Substitutions in a minibinder against a bacterial DUF2004 domain-containing protein

The binder covers a mixed surface on its target, a bacterial DUF2004 domain-containing protein: a stretch of beta strands, the side of a neighbouring helix and the loops around them. Many of the side chains there are acidic, with aromatic and aliphatic ones among them. The binder is a helical protein of 90 residues that faces this surface mainly with its third and fifth helices.

Target sequence: MVSNADEIAKREKAARAAIRHAFGTEEDEFGATLFVSHHIDEIDANYWQAHLGSNKPEPVQILDLLELRSHWGDDGDDGIEVFDFTLPDSVTDYVLSVRFDEAGEVEDISMES

Starting binder sequence: SEELIREFPSPEGRRIARILLENSDKFPTAKFEVRAVVELYDAVPKARKLVNEFLRQLQESKEYDEETRRKYRKLLRELRKAIREVRRAR

A model of the two together, with the target as the first chain:
């Protein structure tokens, strides 16, 4: 029997994998692809230098920098349906949000505000 | 921008684009979805009620607290699903 904490850890891992696989696809127009392209354009090169050692990051480096900010569900703060990722040091108010369906599979990846 | 609004040949498309862009302070992601929402409106007559309801709520809201954010994220998720379905059918 899987505990809630074990399921959260499993889903975080699955969400990160789904983000990596979706990046660059046409279906990911509002998801990881948008998140990367927007933040490359908008964040100061000093931020990238400080966190990645490069003032011109590759997309995969940005995706690897993502931190889980919160997880929640349609019914409240303790849900495991939605996992919001963002960049360190509150550099952005945007999140990259991964939603799971009732079967526990990734249903949607989107940039949210 | 006014340049993006000018891309749309119909008055309805331009109205939709203007509403989304003018309210991006409250919903920053709205500005990235202008073309897709206009496309949905034009291509799927039965989706027009959903688009119009979203636009109305966007224009009427004065406060942006966590409950309001979650409500609009839900509506926007429904619009994105519809947009993806339209694009797959093409």
């Amino acid at each position: 029997m899987v505990s809630n904490a074990d399921e959260i850890a499993k889903r975080e891992k699955a969400a990160r994998a789904a983000i990596r696989h979706a990046f660059g696809t046409e279906e990911d127009e509002f998801g990881a692809t948008l998140f990367v392209s927007h933040h490359i354009d908008e964040i100061d090169a000093n931020y990238w230098q400080a966190h990645l050692g490069s003032n011109k990051p590759e997309p995969v480096q940005i995706l690897d920098l993502l931190e889980l900010r919160s997880h929640w569900g349609d019914d409240g703060d303790d849900g495991i349906e939605v996992f919001d990722f963002t960049l360190p040091d509150s550099v952005t108010d945007y999140v990259l949000s991964v939603r799971f369906d009732e079967a526990g599979e990734v249903e949607d990846i989107s940039m949210e505000s | 921008s006014e340049e993006l609004i000018r891309e749309f040949p119909s008055p309805e498309g331009r109205r939709i684009a203007r509403i989304l862009l003018e309210n991006s302070d409250k919903f920053p992601t709205a500005k990235f979805e202008v073309r897709a929402v206009v496309e949905l409106y034009d291509a799927v007559p039965k989706a027009r009620k959903l688009v119009n309801e979203f636009l109305r709520q966007l224009q009427e809201s004065k406060e942006y607290d966590e409950e309001t954010r979650r409500k609009y994220r839900k509506l926007l998720r429904e619009l994105r699903k519809a947009i993806r379905e339209v694009r797959r059918a093409r």

All structures and outcomes here come from computation, and none was measured at the bench. Each design is compared with its parent, the best design up to that point.

The first design, F32H, replaces a phenylalanine on binder helix 3 that rests against target Leu34, His38, Tyr94 and Met111. Carrying it, the binder is predicted to interact far more weakly than the parent. No reliable bound arrangement emerges, so I can only infer that the smaller, more polar ring suits this largely hydrophobic patch poorly.

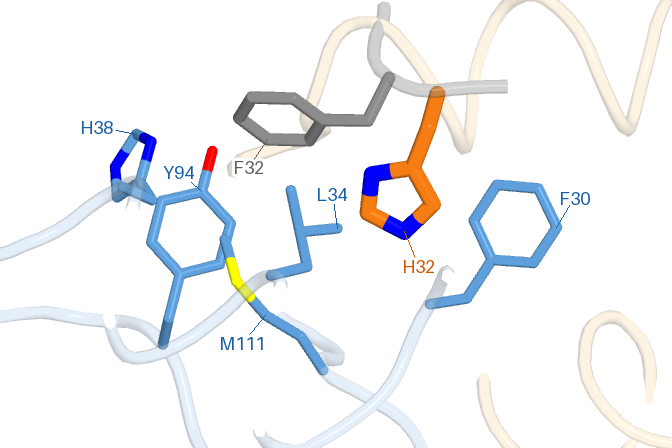
F32H, with the old side chain in gray, the new one in orange, and target Phe30, Leu34, His38, Tyr94 and Met111 in blue. The close-ups each come from a single predicted structure, whose polar contacts are dashed; the discussion ignores those that don't recur across predictions.

R80I changes a helix 5 arginine that lies against target Phe30, hydrogen-bonds to Ser110 and the Met111 backbone, and pairs with Glu112. With isoleucine, the modelled association deteriorates sharply. The binder cannot be placed with confidence, probably because a short hydrocarbon can replace none of those polar interactions.

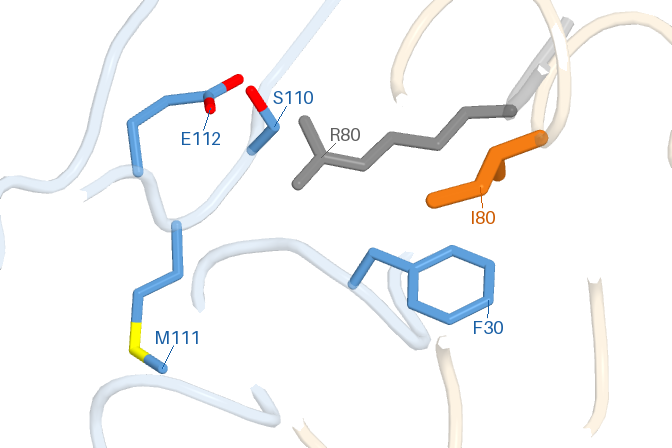
R80I laid onto the parent's pose, with target Phe30, Ser110, Met111 and Glu112.

Binder Arg70, also on helix 5, touches target Trp72 and forms a salt bridge with Asp77. Substituting it, in R70N, hardly moves predicted binding. The asparagine makes no lasting contact and binder Arg73 also leaves Trp72, so these interactions seem dispensable. The starting design remains the parent.

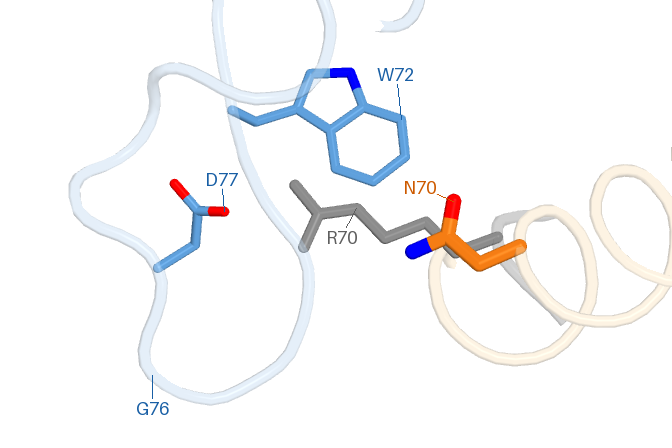
R70N beside target Trp72, Gly76 and Asp77.

R77N alters a helix 5 arginine that sits against target Arg99, positive charge beside positive charge. The direction of predicted binding is upward, and this design becomes the parent. The asparagine touches target Arg99 and Asp108 and hydrogen-bonds to Glu107, while binder Lys74, Arg80 and Lys81 pick up target Asp74, Asp108 and Glu107, respectively. Relief of repulsion may help in this background, though the neighbours' new contacts could matter as much.

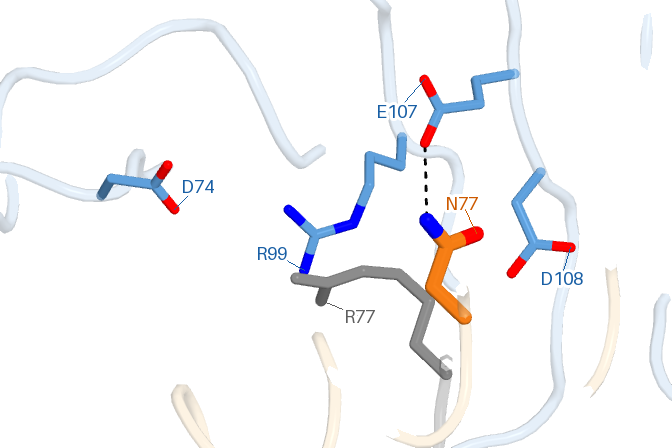
R77N among target Asp74, Arg99, Glu107 and Asp108.

Back on helix 3, E33Y replaces a glutamate that leans on target Phe30. It renders the binder far stickier in the prediction and is carried forward with R77N. The tyrosine has the same partner, and a few contacts elsewhere even lapse. My reading is that an aromatic ring is better company for Phe30 than a carboxylate, particularly on so acidic a surface.

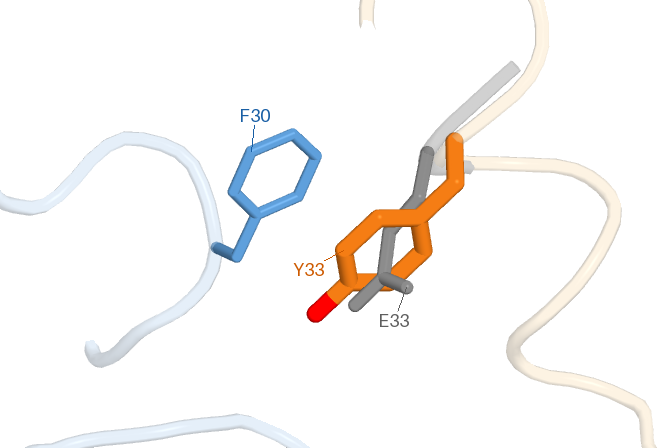
E33Y next to target Phe30.

In this parent, binder Asn77 only grazes target Arg99, Glu107 and Asp108. Carrying N77Y, the binder forms a predicted interaction that about matches the parent's. The ring settles on Glu107 and Asp108, but binder Lys81 loses its salt bridge to Glu107, and the changes may cancel. Asparagine stays.

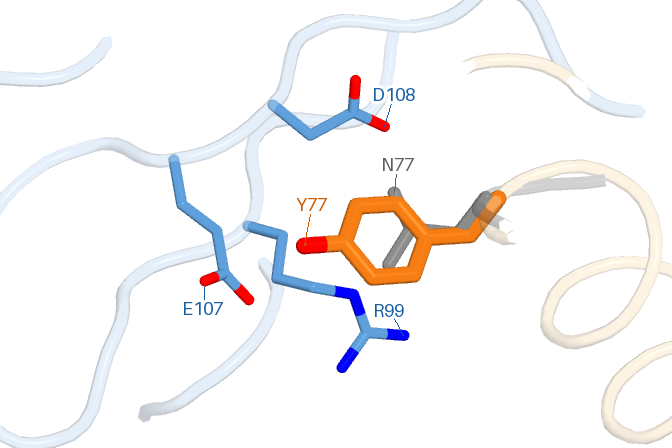
N77Y with target Arg99, Glu107 and Asp108.

F32N puts a small amide where the binder's phenylalanine meets target Leu34, His38, Tyr94 and Met111. With it, the computed association deteriorates. The asparagine reaches only Leu34, which suggests that covering the rest of the patch matters.

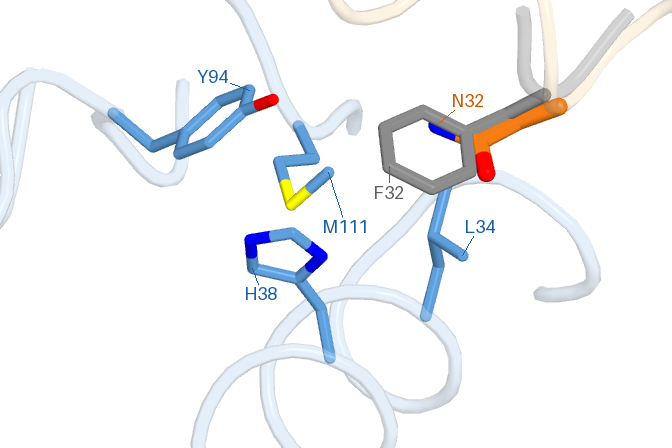
F32N facing target Leu34, His38, Tyr94 and Met111.

Y33R+K74R changes both the tyrosine on target Phe30 and a helix 5 lysine that brushes target Asp74. The pair greatly impairs predicted binding. Binder Arg33 still touches Phe30 and adds a hydrogen bond to the target's Met111 backbone, and binder Arg74 pairs with Asp74, while binder Lys31 loses its hydrogen bond to target Tyr94. I suspect the missing aromatic ring, but this design cannot separate the two substitutions.

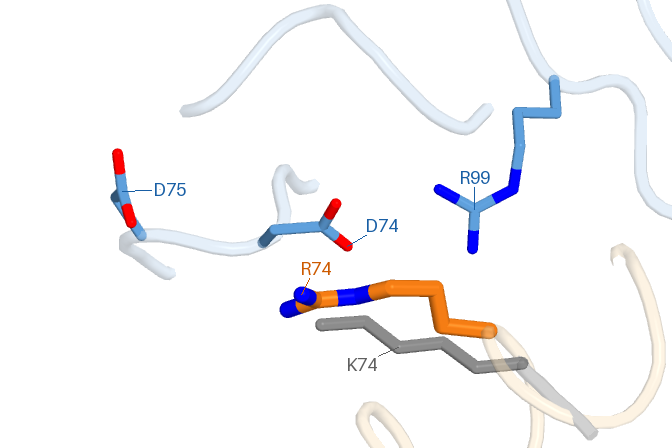
K74R with target Asp74, Asp75 and Arg99.

K74Y changes only that lysine at the edge of target Asp74. Predicted binding goes neither up nor down to speak of, and the parent stands. The tyrosine finds no stable partner, so the lysine's glancing contact probably contributes little.

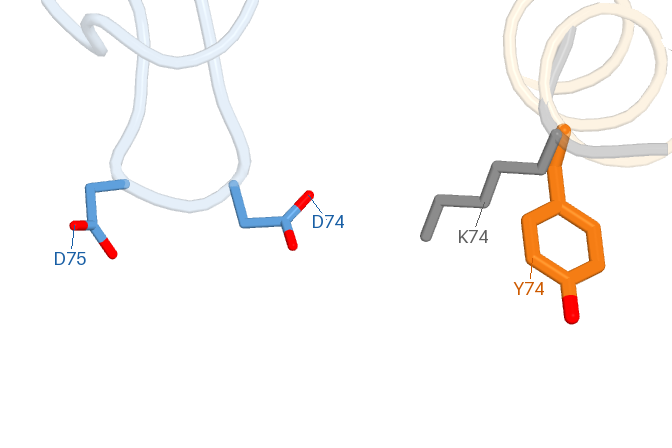
K74Y near target Asp74 and Asp75.

R80K keeps the charge of a binder arginine that now lies on target Phe30, hydrogen-bonds to Ser110 and bridges Asp108 and Glu112. It leaves the modelled binder less sticky. Lysine retains Phe30, Asp108 and the hydrogen bond, but gives up Glu112 and the close packing with Ser110, and binder Lys81 parts from target Glu107. Apparently it takes the broad guanidinium group to span these carboxylates.

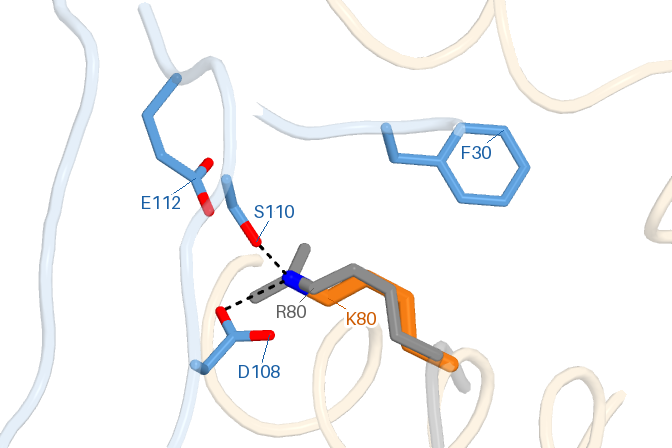
R80K with target Phe30, Asp108, Ser110 and Glu112.

R70E+N77W replaces the arginine on target Trp72 and the asparagine that skims target Arg99, Glu107 and Asp108. Carrying both, the binder is expected to bind about as well as the parent, and neither is kept. Binder Glu70 stays on Trp72, close to the like charge of target Asp74. The tryptophan behaves much as tyrosine does there, covering Glu107 and Asp108 while binder Lys81 loses its salt bridge. Both positions look tolerant, although opposing effects could be hidden.

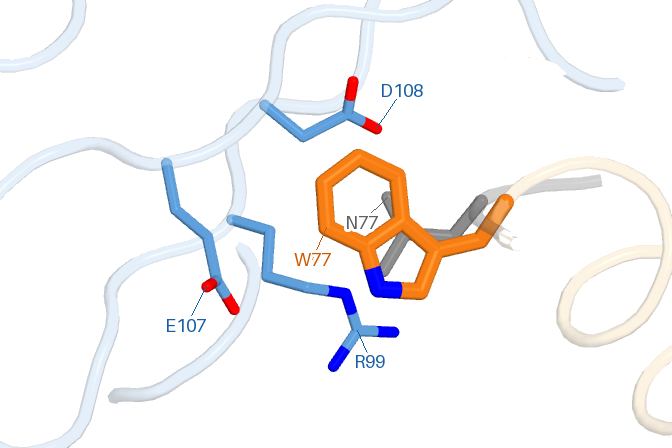
N77W with target Arg99, Glu107 and Asp108.

K81R exchanges the helix 5 lysine that pairs with target Glu107. With arginine, the predicted association seems to hold. The same salt bridge forms, so either cation appears to serve, and the parent keeps its lysine.

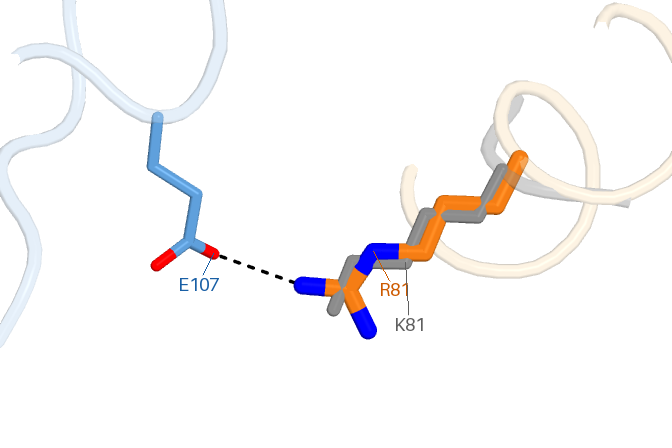
K81R opposite target Glu107.

F32A trims the ring that covers target Leu34, His38, Tyr94 and Met111 down to a methyl group. This impairs computed binding. Alanine touches only Leu34, and among other rearrangements binder Lys31 lets go of target Tyr94 and binder Ala36 of target Phe30. The ring may therefore help seat helix 3 as well as fill the patch. The contacts do not explain why histidine fares worse than alanine or asparagine.

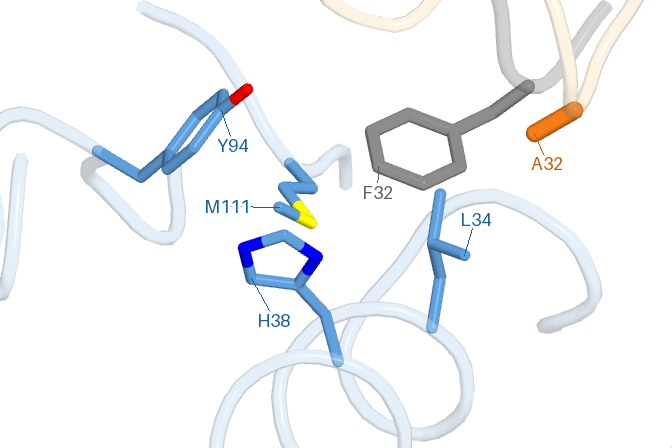
F32A facing target Leu34, His38, Tyr94 and Met111.

R73P+R80P replaces two helix 5 arginines, the first touching target Trp72, Asp84 and Glu112, the second Phe30, Asp108, Ser110 and Glu112. Predicted binding heads steeply downward. Binder Pro73 only skirts target Asp74 and Arg99, and binder Pro80 holds no steady contact. The arginines' salt bridges are gone, and proline, lacking a backbone amide hydrogen, may also distort the helix. I cannot apportion the loss between the two.

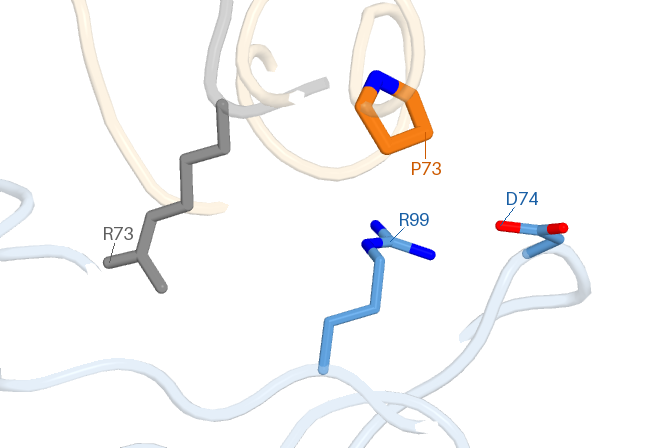
R73P, with the parent binder laid onto the new pose, near target Asp74 and Arg99.

L76T+N77R changes a helix 5 leucine that just reaches target Glu112, and returns arginine to the position where asparagine grazes target Arg99, Glu107 and Asp108. Together they make the binder stickier in the model, and this design becomes the parent. The threonine is as marginal a contact as the leucine. Binder Arg77 lies on Asp108 and is again beside the like charge of Arg99, binder Lys81 loses its salt bridge, and binder Pro28 gains a backbone hydrogen bond to target Tyr94. These contacts do not readily explain the gain, and neither substitution can claim it alone. Evidently a positive charge near Arg99 can be accommodated.

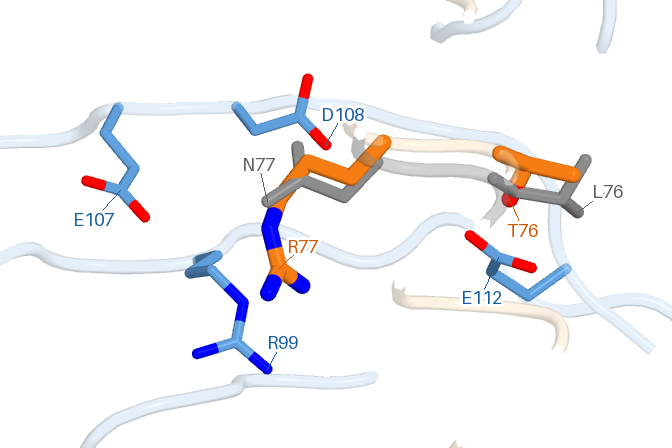
L76T+N77R with target Arg99, Glu107, Asp108 and Glu112.

Q57F alters a helix 4 glutamine with no persistent target contact. Carrying it, the binder has about the parent's predicted affinity, and it is not retained. The phenylalanine does not engage the target either, which probably accounts for the result. Elsewhere, binder Tyr64 gains a hydrogen bond to the backbone of target Ser113 as binder Pro28 loses its own to Tyr94.

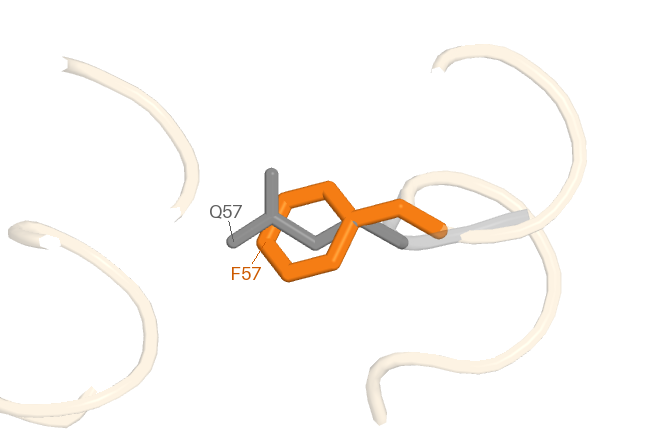
Q57F, with no target residue close enough to be drawn.

R70P places proline where the binder's arginine now only brushes target Gly73 and Asp74. With it, the modelled association appears to hold, and the parent is unchanged. The proline has no steady partner, in keeping with a position that seems to contribute little.

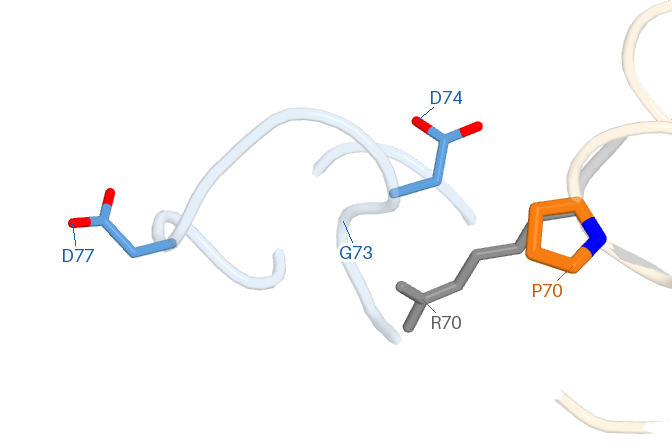
R70P near target Gly73, Asp74 and Asp77.

Y33F+R84E removes the hydroxyl from the ring on target Phe30 and reverses the charge of a helix 5 arginine that touches target Glu27 and pairs with Asp108. The combination impairs predicted binding. Binder Phe33 stays on Phe30 and binder Glu84 on Glu27, but the salt bridge disappears, and binder Arg80 no longer packs against target Ser110. A carboxylate among acidic residues is the likelier cause, although a role for the hydroxyl is not excluded.

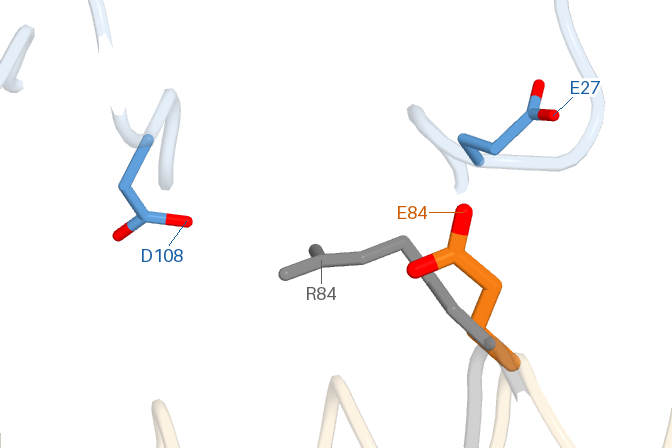
R84E with target Glu27 and Asp108.

F32I+R73D changes the ring on target Leu34, His38, Tyr94 and Met111, along with the arginine that bridges target Asp84 and Glu112 and hydrogen-bonds to the Ser113 backbone. The pair renders the binder far less sticky by prediction. The binder shifts, with its Ile32 now on target Glu29, Phe30 and Leu34, and its Asp73 on target Trp72, paired with Arg99 but close to Asp74. Both helices have lost their former partners at these positions, and either loss could be responsible.

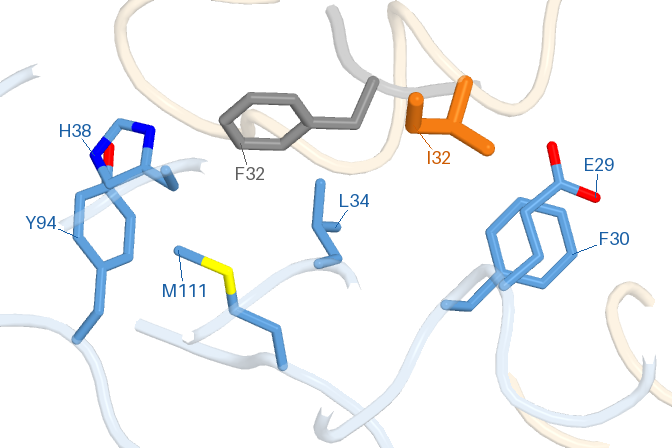
F32I with target Glu29, Phe30, Leu34, His38, Tyr94 and Met111.

The highest-ranked design in the series is the one made by L76T+N77R. Because position 77 has returned to arginine, it differs from the start only by E33Y+L76T. Its predicted binding is far better than the start's, and its interface is modelled with confidence.

Final binder sequence: SEELIREFPSPEGRRIARILLENSDKFPTAKFYVRAVVELYDAVPKARKLVNEFLRQLQESKEYDEETRRKYRKLTRELRKAIREVRRAR

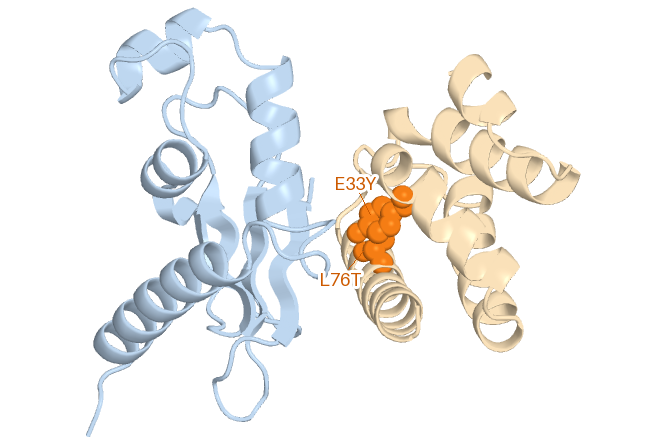
The whole final complex, with the target in pale blue, the binder in pale orange and the side chains changed by E33Y+L76T as orange spheres.

Against this target, the predictions favor aromatic packing from binder helix 3 and positive charge from helix 5. Binder position 32 does best with phenylalanine over target Leu34, His38, Tyr94 and Met111, and position 33 with tyrosine against target Phe30. Position 80 prefers arginine even to lysine, reaching target Asp108, Ser110 and Glu112. Arginines at binder positions 73 and 84 also look worth keeping, though that evidence comes from paired substitutions. Positions 57, 70, 74 and 81 leave room for change, and the preference at 77 seems to depend on its background, so threonine 76 and arginine 77 are best taken together. The predictions argue against small or polar residues at 32, acidic residues or prolines in place of the arginines that meet the target's carboxylates at 73, 80 and 84, and giving up the aromatic packing in exchange for extra polar contacts.